# Substitutions in a minibinder against a Streptomyces oxidoreductase

Target, from a Streptomyces molybdenum cofactor oxidoreductase dimerisation domain-containing protein: MASQGLPLLFPRYDVPTDGMKTVPAKNGQRIGLAATGHAGYAPGQLTAAKVSFSYDGGETWHAATTAQQGGRWSATVDHADAAGESVTLRTELADANGTSVVQTVDDAYAVR

Starting minibinder, 94 residues: MKEFYKVVKKFLKEEDLSSSVTILEAKNPDGDKIIAIEFINFPIKIGNEYGYIQIFRDPKSNEIEIALGNFTPEEKIEIEKKAKKLLKKLEKLQ

Backbone model:
Amino acid sequence: MASQGLPLLFPRYDVPTDGMKTVPAKNGQRIGLAATGHAGYAPGQLTAAKVSFSYDGGETWHAATTAQQGGRWSATVDHADAAGESVTLRTELADANGTSVVQTVDDAYAVR
Amino acid sequence: MKEFYKVVKKFLKEEDLSSSVTILEAKNPDGDKIIAIEFINFPIKIGNEYGYIQIFRDPKSNEIEIALGNFTPEEKIEIEKKAKKLLKKLEKLQ
Repeated sequence: MASQGLPLLFPRYDVPTDGMKTVPAKNGQRIGLAATGHAGYAPGQLTAAKVSFSYDGGETWHAATTAQQGGRWSATVDHADAAGESVTLRTELADANGTSVVQTVDDAYAVR
Repeated sequence: MKEFYKVVKKFLKEEDLSSSVTILEAKNPDGDKIIAIEFINFPIKIGNEYGYIQIFRDPKSNEIEIALGNFTPEEKIEIEKKAKKLLKKLEKLQ
């Protein structure tokens, strides 16, 4: 039974990986971004998105470029020199209702 | 907040869930800060149904909320056992 509880955003991702949870070692790799709400919360339109990626478990971070086109958000990550690395993502989203989230996904995918 | 995060993170390692789990810090419009945990199978395309566990402390009631979704019946039995175990640990912090 759904709760009418807190406005809480959960990031959702579309990463074009192969079946081994890997992406190619290249620059310009796009990741689709969206959000869902917790139990009955309907997110407002996303007004901000920031994505960072790390090869060292979040000790150092590289910024991805984010963009919105046609109501869809994406981030572009650059992995050309990162073959063999495991990637941690950090995503920050905000919606028009003033709800925001920062999510860290450890070992989200690897670079081939 | 720090204790909550530590207990959740330790539990996830003990249950071998750490590689599939995300930690979220969220802020609602009233300024309440919420730490949530979500188990997901990453990477999953936007719009695909995948199993999730969302765990957070409701800042108004100070109770721990756990929501589960998109598990098969077999998966749900095992995941609910783990979620109940975690809830007991977190209730000691209240």

The site includes the target's N-terminal stretch, with Leu6, Leu8, Phe10 and Arg12, and its strand from Ser100 to Val105, which pairs with the binder's first strand. All structures and binding outcomes here are computed predictions, not measurements.

Each mutant is made from and compared with the reference, the best design so far. Substitutions are always in the binder.

## Leucine 24 to glutamate, proline 59 to glutamate

Q: What do glutamates at 24 and 59 do?

A: The mutant is predicted to bind worse, with no reliable pose. In the reference, Leu24 rests against target Phe10, Val101 and Gln103, and Pro59 against target Leu6. Charge probably suits these largely nonpolar surroundings poorly, though either substitution could be responsible.

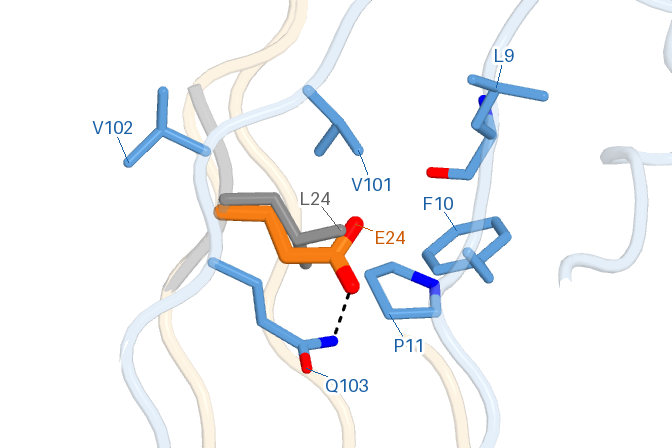
Leucine 24 to glutamate near target Phe10, Val101 and Gln103, with the old side chain gray, the new one orange and target residues blue. In every panel, a dashed line is a polar contact in that particular model; the text counts only contacts that most of the models share.

## Serine 20 to lysine

Q: How does Lys20 compare with serine?

A: Predicted binding is greatly improved. Neither residue in this loop position holds a steady target contact, so there is no direct explanation. The binder shifts: its Ala26 gains target Leu8 and its Asp32 gains target Leu6, while some other contacts lapse. This mutant becomes the reference.

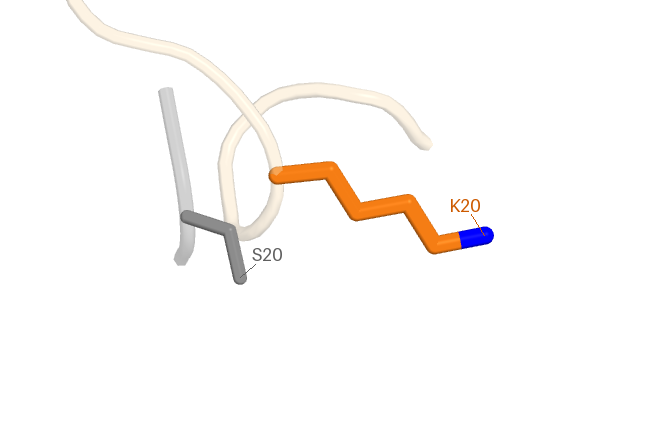
Serine 20 to lysine, with no target residue close enough to draw.

## Isoleucine 23 to valine, glutamate 38 to threonine

Q: What follows from Val23 with Thr38?

A: The pair is predicted to impair binding severely, and no dependable pose emerges. Ile23 only grazes the target, whereas Glu38 lies against target Phe10 and forms a salt bridge with target Arg12. Losing that charge pair is the likelier cause, but it is not tested alone.

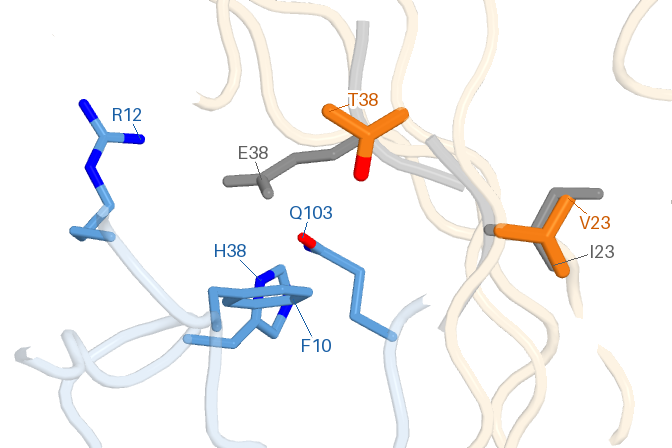
Isoleucine 23 to valine and glutamate 38 to threonine, with target Phe10, Arg12, His38 and Gln103.

## Asparagine 28 to glutamine, alanine 36 to methionine

Q: How do Gln28 and Met36 fare?

A: They come out behind in the prediction. Gln28 hydrogen-bonds to the backbone of target Pro7, which asparagine only brushes, and Met36 adds target Leu8 to alanine's contact with target Phe10. However, binder Ala26 loses target Leu8 and Val101, so local gains may cost fit nearby.

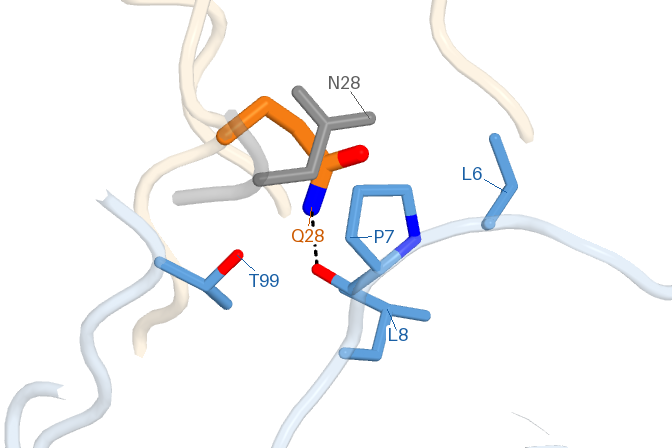
Asparagine 28 to glutamine, with target Leu6, Pro7, Leu8 and Thr99.

## Threonine 22 to serine

Q: What does removing the methyl group at 22 do?

A: The mutant is predicted to bind much worse. Serine keeps threonine's hydrogen bond to target Gln103 and its packing with target Gln103 and Val105, so local contacts do not explain this. The pose moves, and binder Ala26 and Pro29 lose contacts farther along.

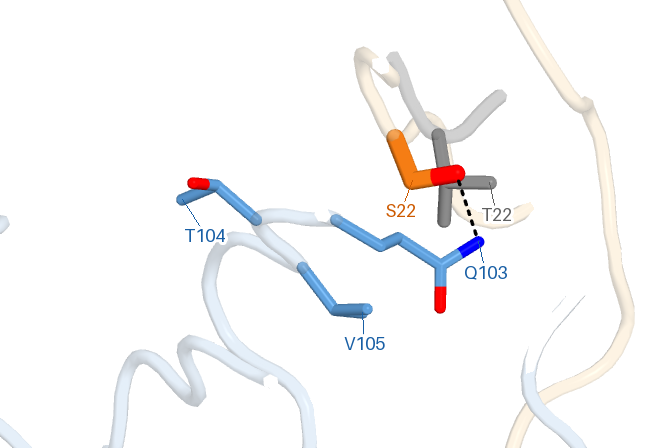
Threonine 22 to serine, with target Gln103, Thr104 and Val105.

## Phenylalanine 42 to valine

Q: What happens with valine at 42?

A: Predicted binding is sharply reduced. From its loop, Phe42 nestles among target Tyr13, Val15, Leu89, Val105, Ala108 and Tyr109. Valine merely skims target Lys21, suggesting that this hydrophobic pocket needs a larger side chain.

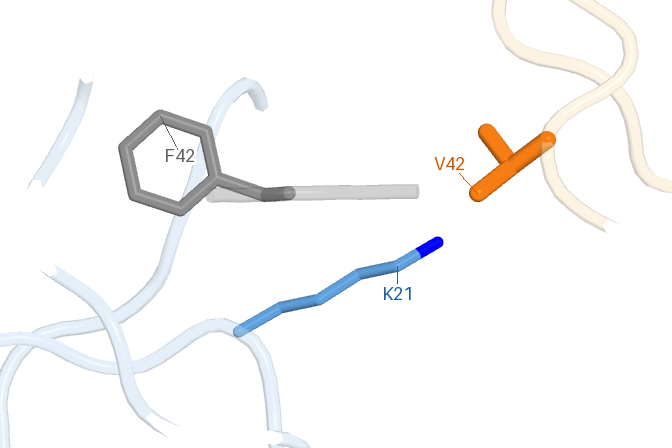
Phenylalanine 42 to valine near target Lys21, with the old binder laid onto the new pose.

## Tyrosine 50 to glutamate, glutamine 54 to leucine

Q: What is the effect of Glu50 with Leu54?

A: Together they are predicted to impair binding. Tyr50 leans on target Arg12, which glutamate hardly reaches despite its complementary charge. On the third strand, Gln54 hydrogen-bonds to target His38 and the backbone of target Leu6. Leucine still touches that histidine but can make neither bond. Either loss may matter.

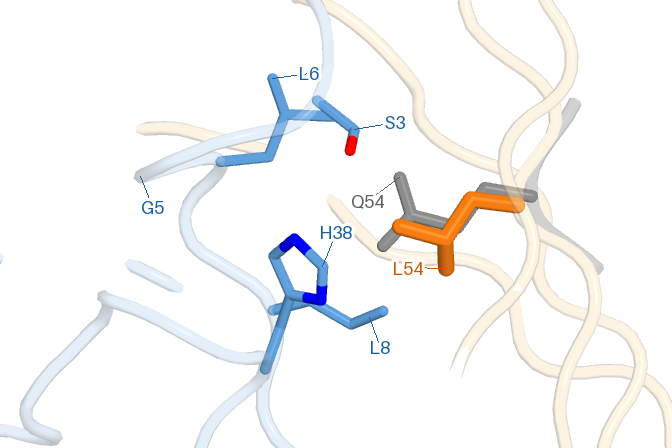
Glutamine 54 to leucine, with target Gly5, Leu6, Leu8 and His38.

## Glutamate 38 to serine, isoleucine 66 to leucine

Q: Where do Ser38 and Leu66 leave the design?

A: It comes out far behind in the prediction, with a shifted pose. Ser38 keeps target Phe10 but loses the salt bridge to target Arg12. Leu66, on the fourth strand, gives up isoleucine's packing with target Met1 and its backbone bond to target Ala2. The two effects cannot be separated.

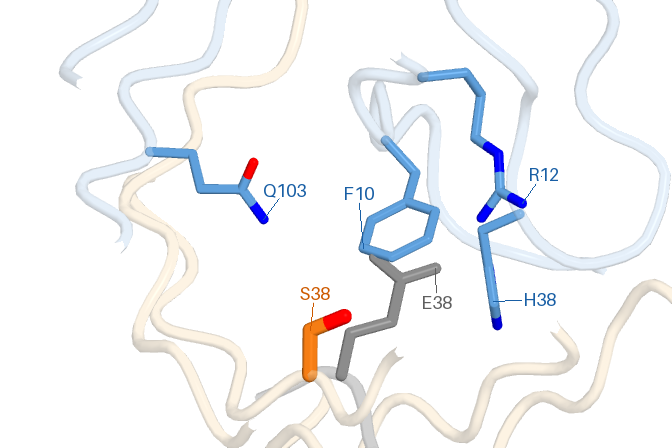
Glutamate 38 to serine, with target Phe10, Arg12, His38 and Gln103.

## Leucine 24 to proline

Q: How does proline do at 24?

A: The mutant is predicted to bind far worse, and its placement is uncertain. Proline lacks leucine's reach toward target Phe10 and Val101. With no amide hydrogen and a constrained backbone, it probably also distorts the strand that pairs with the target.

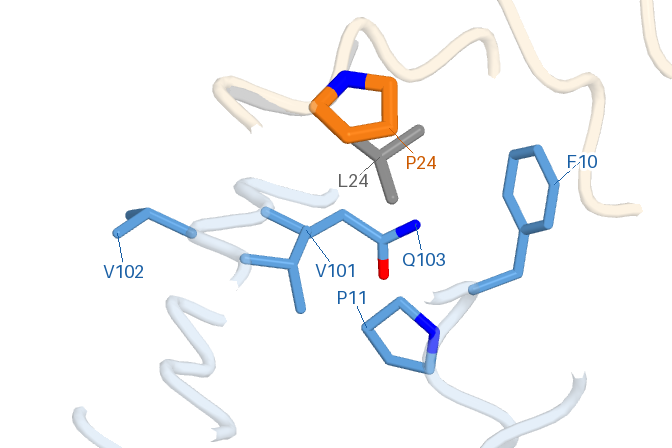
Leucine 24 to proline, with target Phe10, Val101 and Gln103.

## Alanine 26 to isoleucine, lysine 27 to leucine

Q: What do Ile26 and Leu27 change?

A: Predicted binding is reduced. Ile26 touches target Leu8 and Val101 as alanine does, and Leu27 keeps the backbone bond to target Ser100. The extra hydrophobicity finds no new partners, while binder Asp32 and Ile34 lose target Leu6, perhaps through a small displacement.

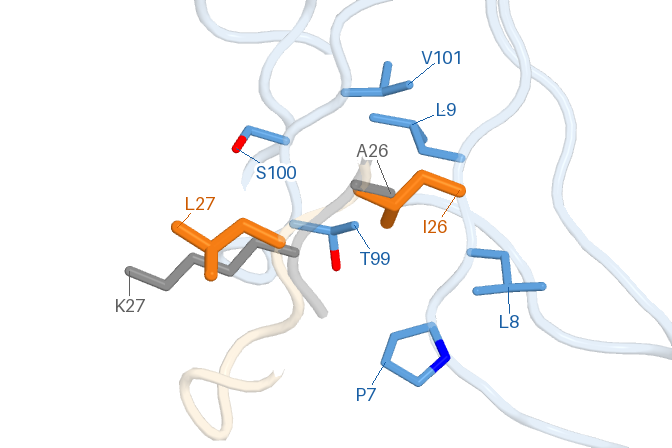
Alanine 26 to isoleucine and lysine 27 to leucine, with target Leu8, Ser100 and Val101.

## Tyrosine 52 to phenylalanine

Q: What does removing the hydroxyl at 52 do?

A: It is predicted to impair binding. Tyr52, on the third strand, meets target Phe10 and His38 and hydrogen-bonds to the backbone of target Ala39. The pose shifts and phenylalanine keeps no steady contact, so the hydroxyl may help position the ring.

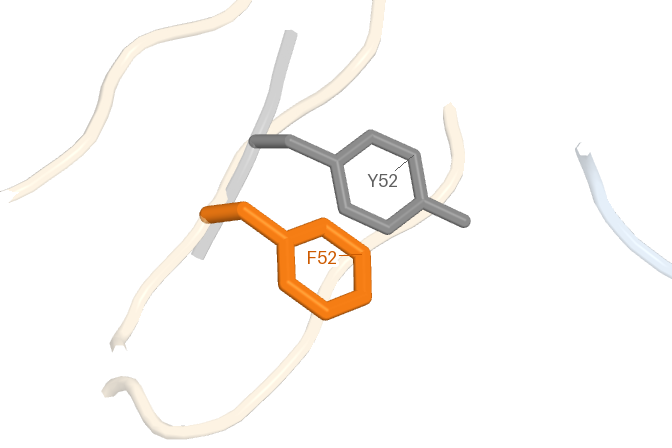
Tyrosine 52 to phenylalanine, with the old binder laid onto the new pose and no target residue near enough to draw.

## Proline 29 to phenylalanine

Q: How does an aromatic ring fare at 29?

A: The mutant comes out far behind in the prediction, without a trustworthy pose. Pro29 sits against target Asn97 and Thr99 in the loop after the first strand. Phenylalanine may be too bulky there, or the turn may need proline's rigidity.

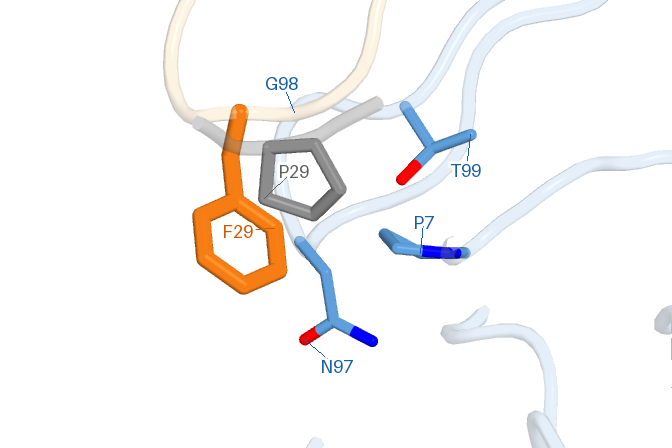
Proline 29 to phenylalanine, with target Pro7, Asn97, Gly98 and Thr99.

## Isoleucine 44 to phenylalanine

Q: What does phenylalanine do at 44?

A: Predicted binding is essentially unchanged. Both loop residues contact target Arg12 and Tyr13 and form a backbone bond to the latter. The ring also reaches target Gln103, which loses its hydrogen bond to binder Thr22, a possibly even trade. The reference keeps isoleucine.

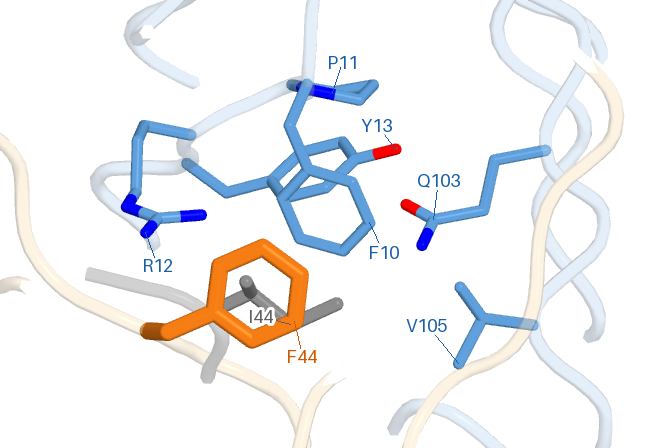
Isoleucine 44 to phenylalanine, with target Arg12, Tyr13 and Gln103.

## Phenylalanine 42 to isoleucine, isoleucine 44 to leucine

Q: What comes of Ile42 with Leu44?

A: The mutant is predicted to bind much worse. The pose changes and neither residue holds a steady contact, leaving the Phe42 pocket and the backbone bond to target Tyr13 behind. Given the valine result, losing the ring probably contributes, though Leu44 may too.

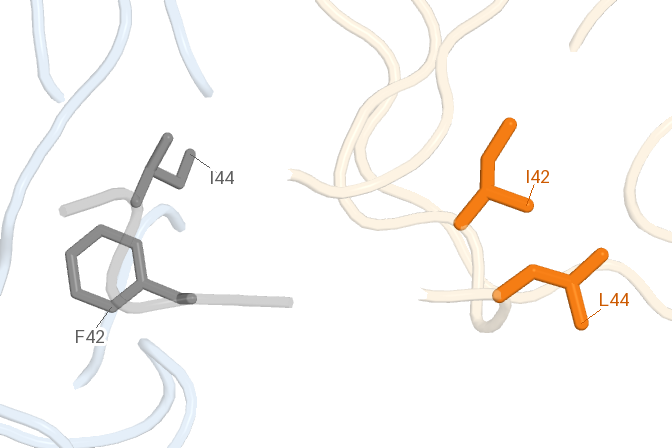
Phenylalanine 42 to isoleucine and isoleucine 44 to leucine, with the old binder laid onto the new pose and no target residue within drawing range.

## Leucine 68 to valine

Q: What follows from valine at 68?

A: Predicted binding is greatly reduced. Leu68, on the fourth strand, lies against target Met1. Valine loses this contact and the binder moves, suggesting that leucine's length helps hold the target's N-terminus.

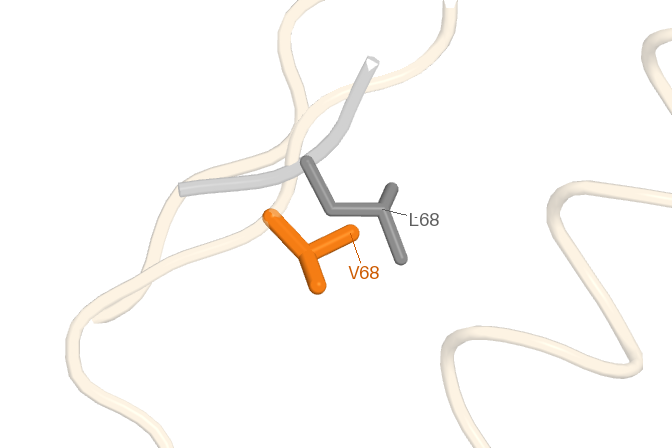
Leucine 68 to valine, with the old binder laid onto the new pose and no target residue close enough to show.

## Threonine 22 to serine, glycine 69 to leucine

Q: How does Ser22 fare alongside Leu69?

A: The mutant is predicted to bind far better. Ser22 keeps the hydrogen bond to target Gln103 but loses target Val105. Leu69 reaches target Gly5, where glycine has no steady contact, and may also stiffen the fourth strand. Since Ser22 alone falls far behind, adding leucine makes the difference, although it is untested without serine. Both substitutions enter the reference.

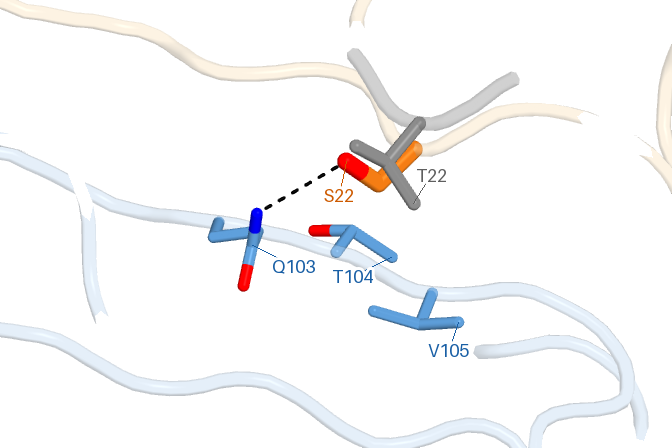
Threonine 22 to serine, with target Gln103, Thr104 and Val105.

## Proline 43 to tryptophan

Q: What does tryptophan do at 43?

A: It is predicted to impair binding severely. Pro43 touches target Val15, whereas tryptophan finds no steady partner. The pose shifts and binder Phe42 loses target Tyr13, so proline may shape the loop that presents the ring.

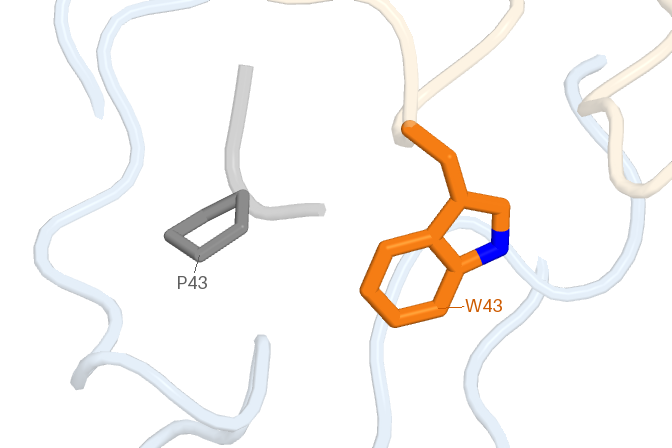
Proline 43 to tryptophan, with the old binder laid onto the new pose and no target residue near enough to draw.

## What this target wants

The best design carries serine 20 to lysine, threonine 22 to serine and glycine 69 to leucine. It is predicted to bind far better than the start, with a confidently modelled interface.

Final sequence: MKEFYKVVKKFLKEEDLSSKVSILEAKNPDGDKIIAIEFINFPIKIGNEYGYIQIFRDPKSNEIEIALLNFTPEEKIEIEKKAKKLLKKLEKLQ

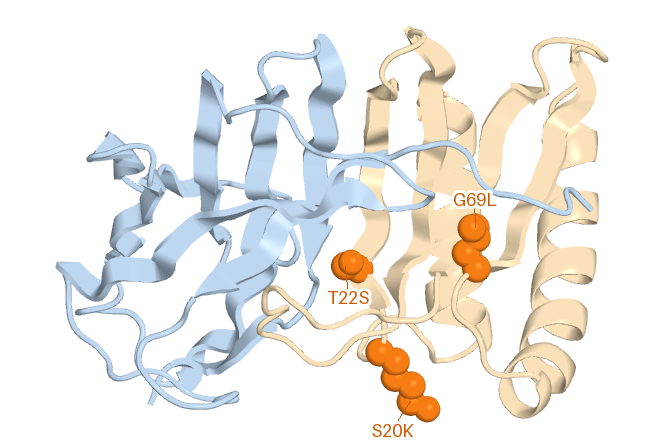
The final complex, with the target pale blue, the binder pale orange and side chains that differ from the start as orange spheres.

The predictions favor a first binder strand paired with target Ser100, Val102 and Thr104, with hydrophobic Leu24 against target Phe10 and Val101. They favor a large aromatic at binder position 42 for the pocket around target Tyr13 and Leu89, and prolines at 29 and 43. Position 44 accepts isoleucine or phenylalanine.

Among polar binder residues, they favor Tyr52 with its hydroxyl and, less certainly because they change only in pairs, Glu38 opposite target Arg12 and Gln54 beside the target's Leu6 backbone. Leucines at binder positions 68 and 69 suit the target's N-terminus, and Lys20 is favored without a clear contact explanation.

The predictions argue against proline and probably charge at 24, smaller side chains at 42 or 68, bulky rings at 29 or 43, and serine at 22 without Leu69.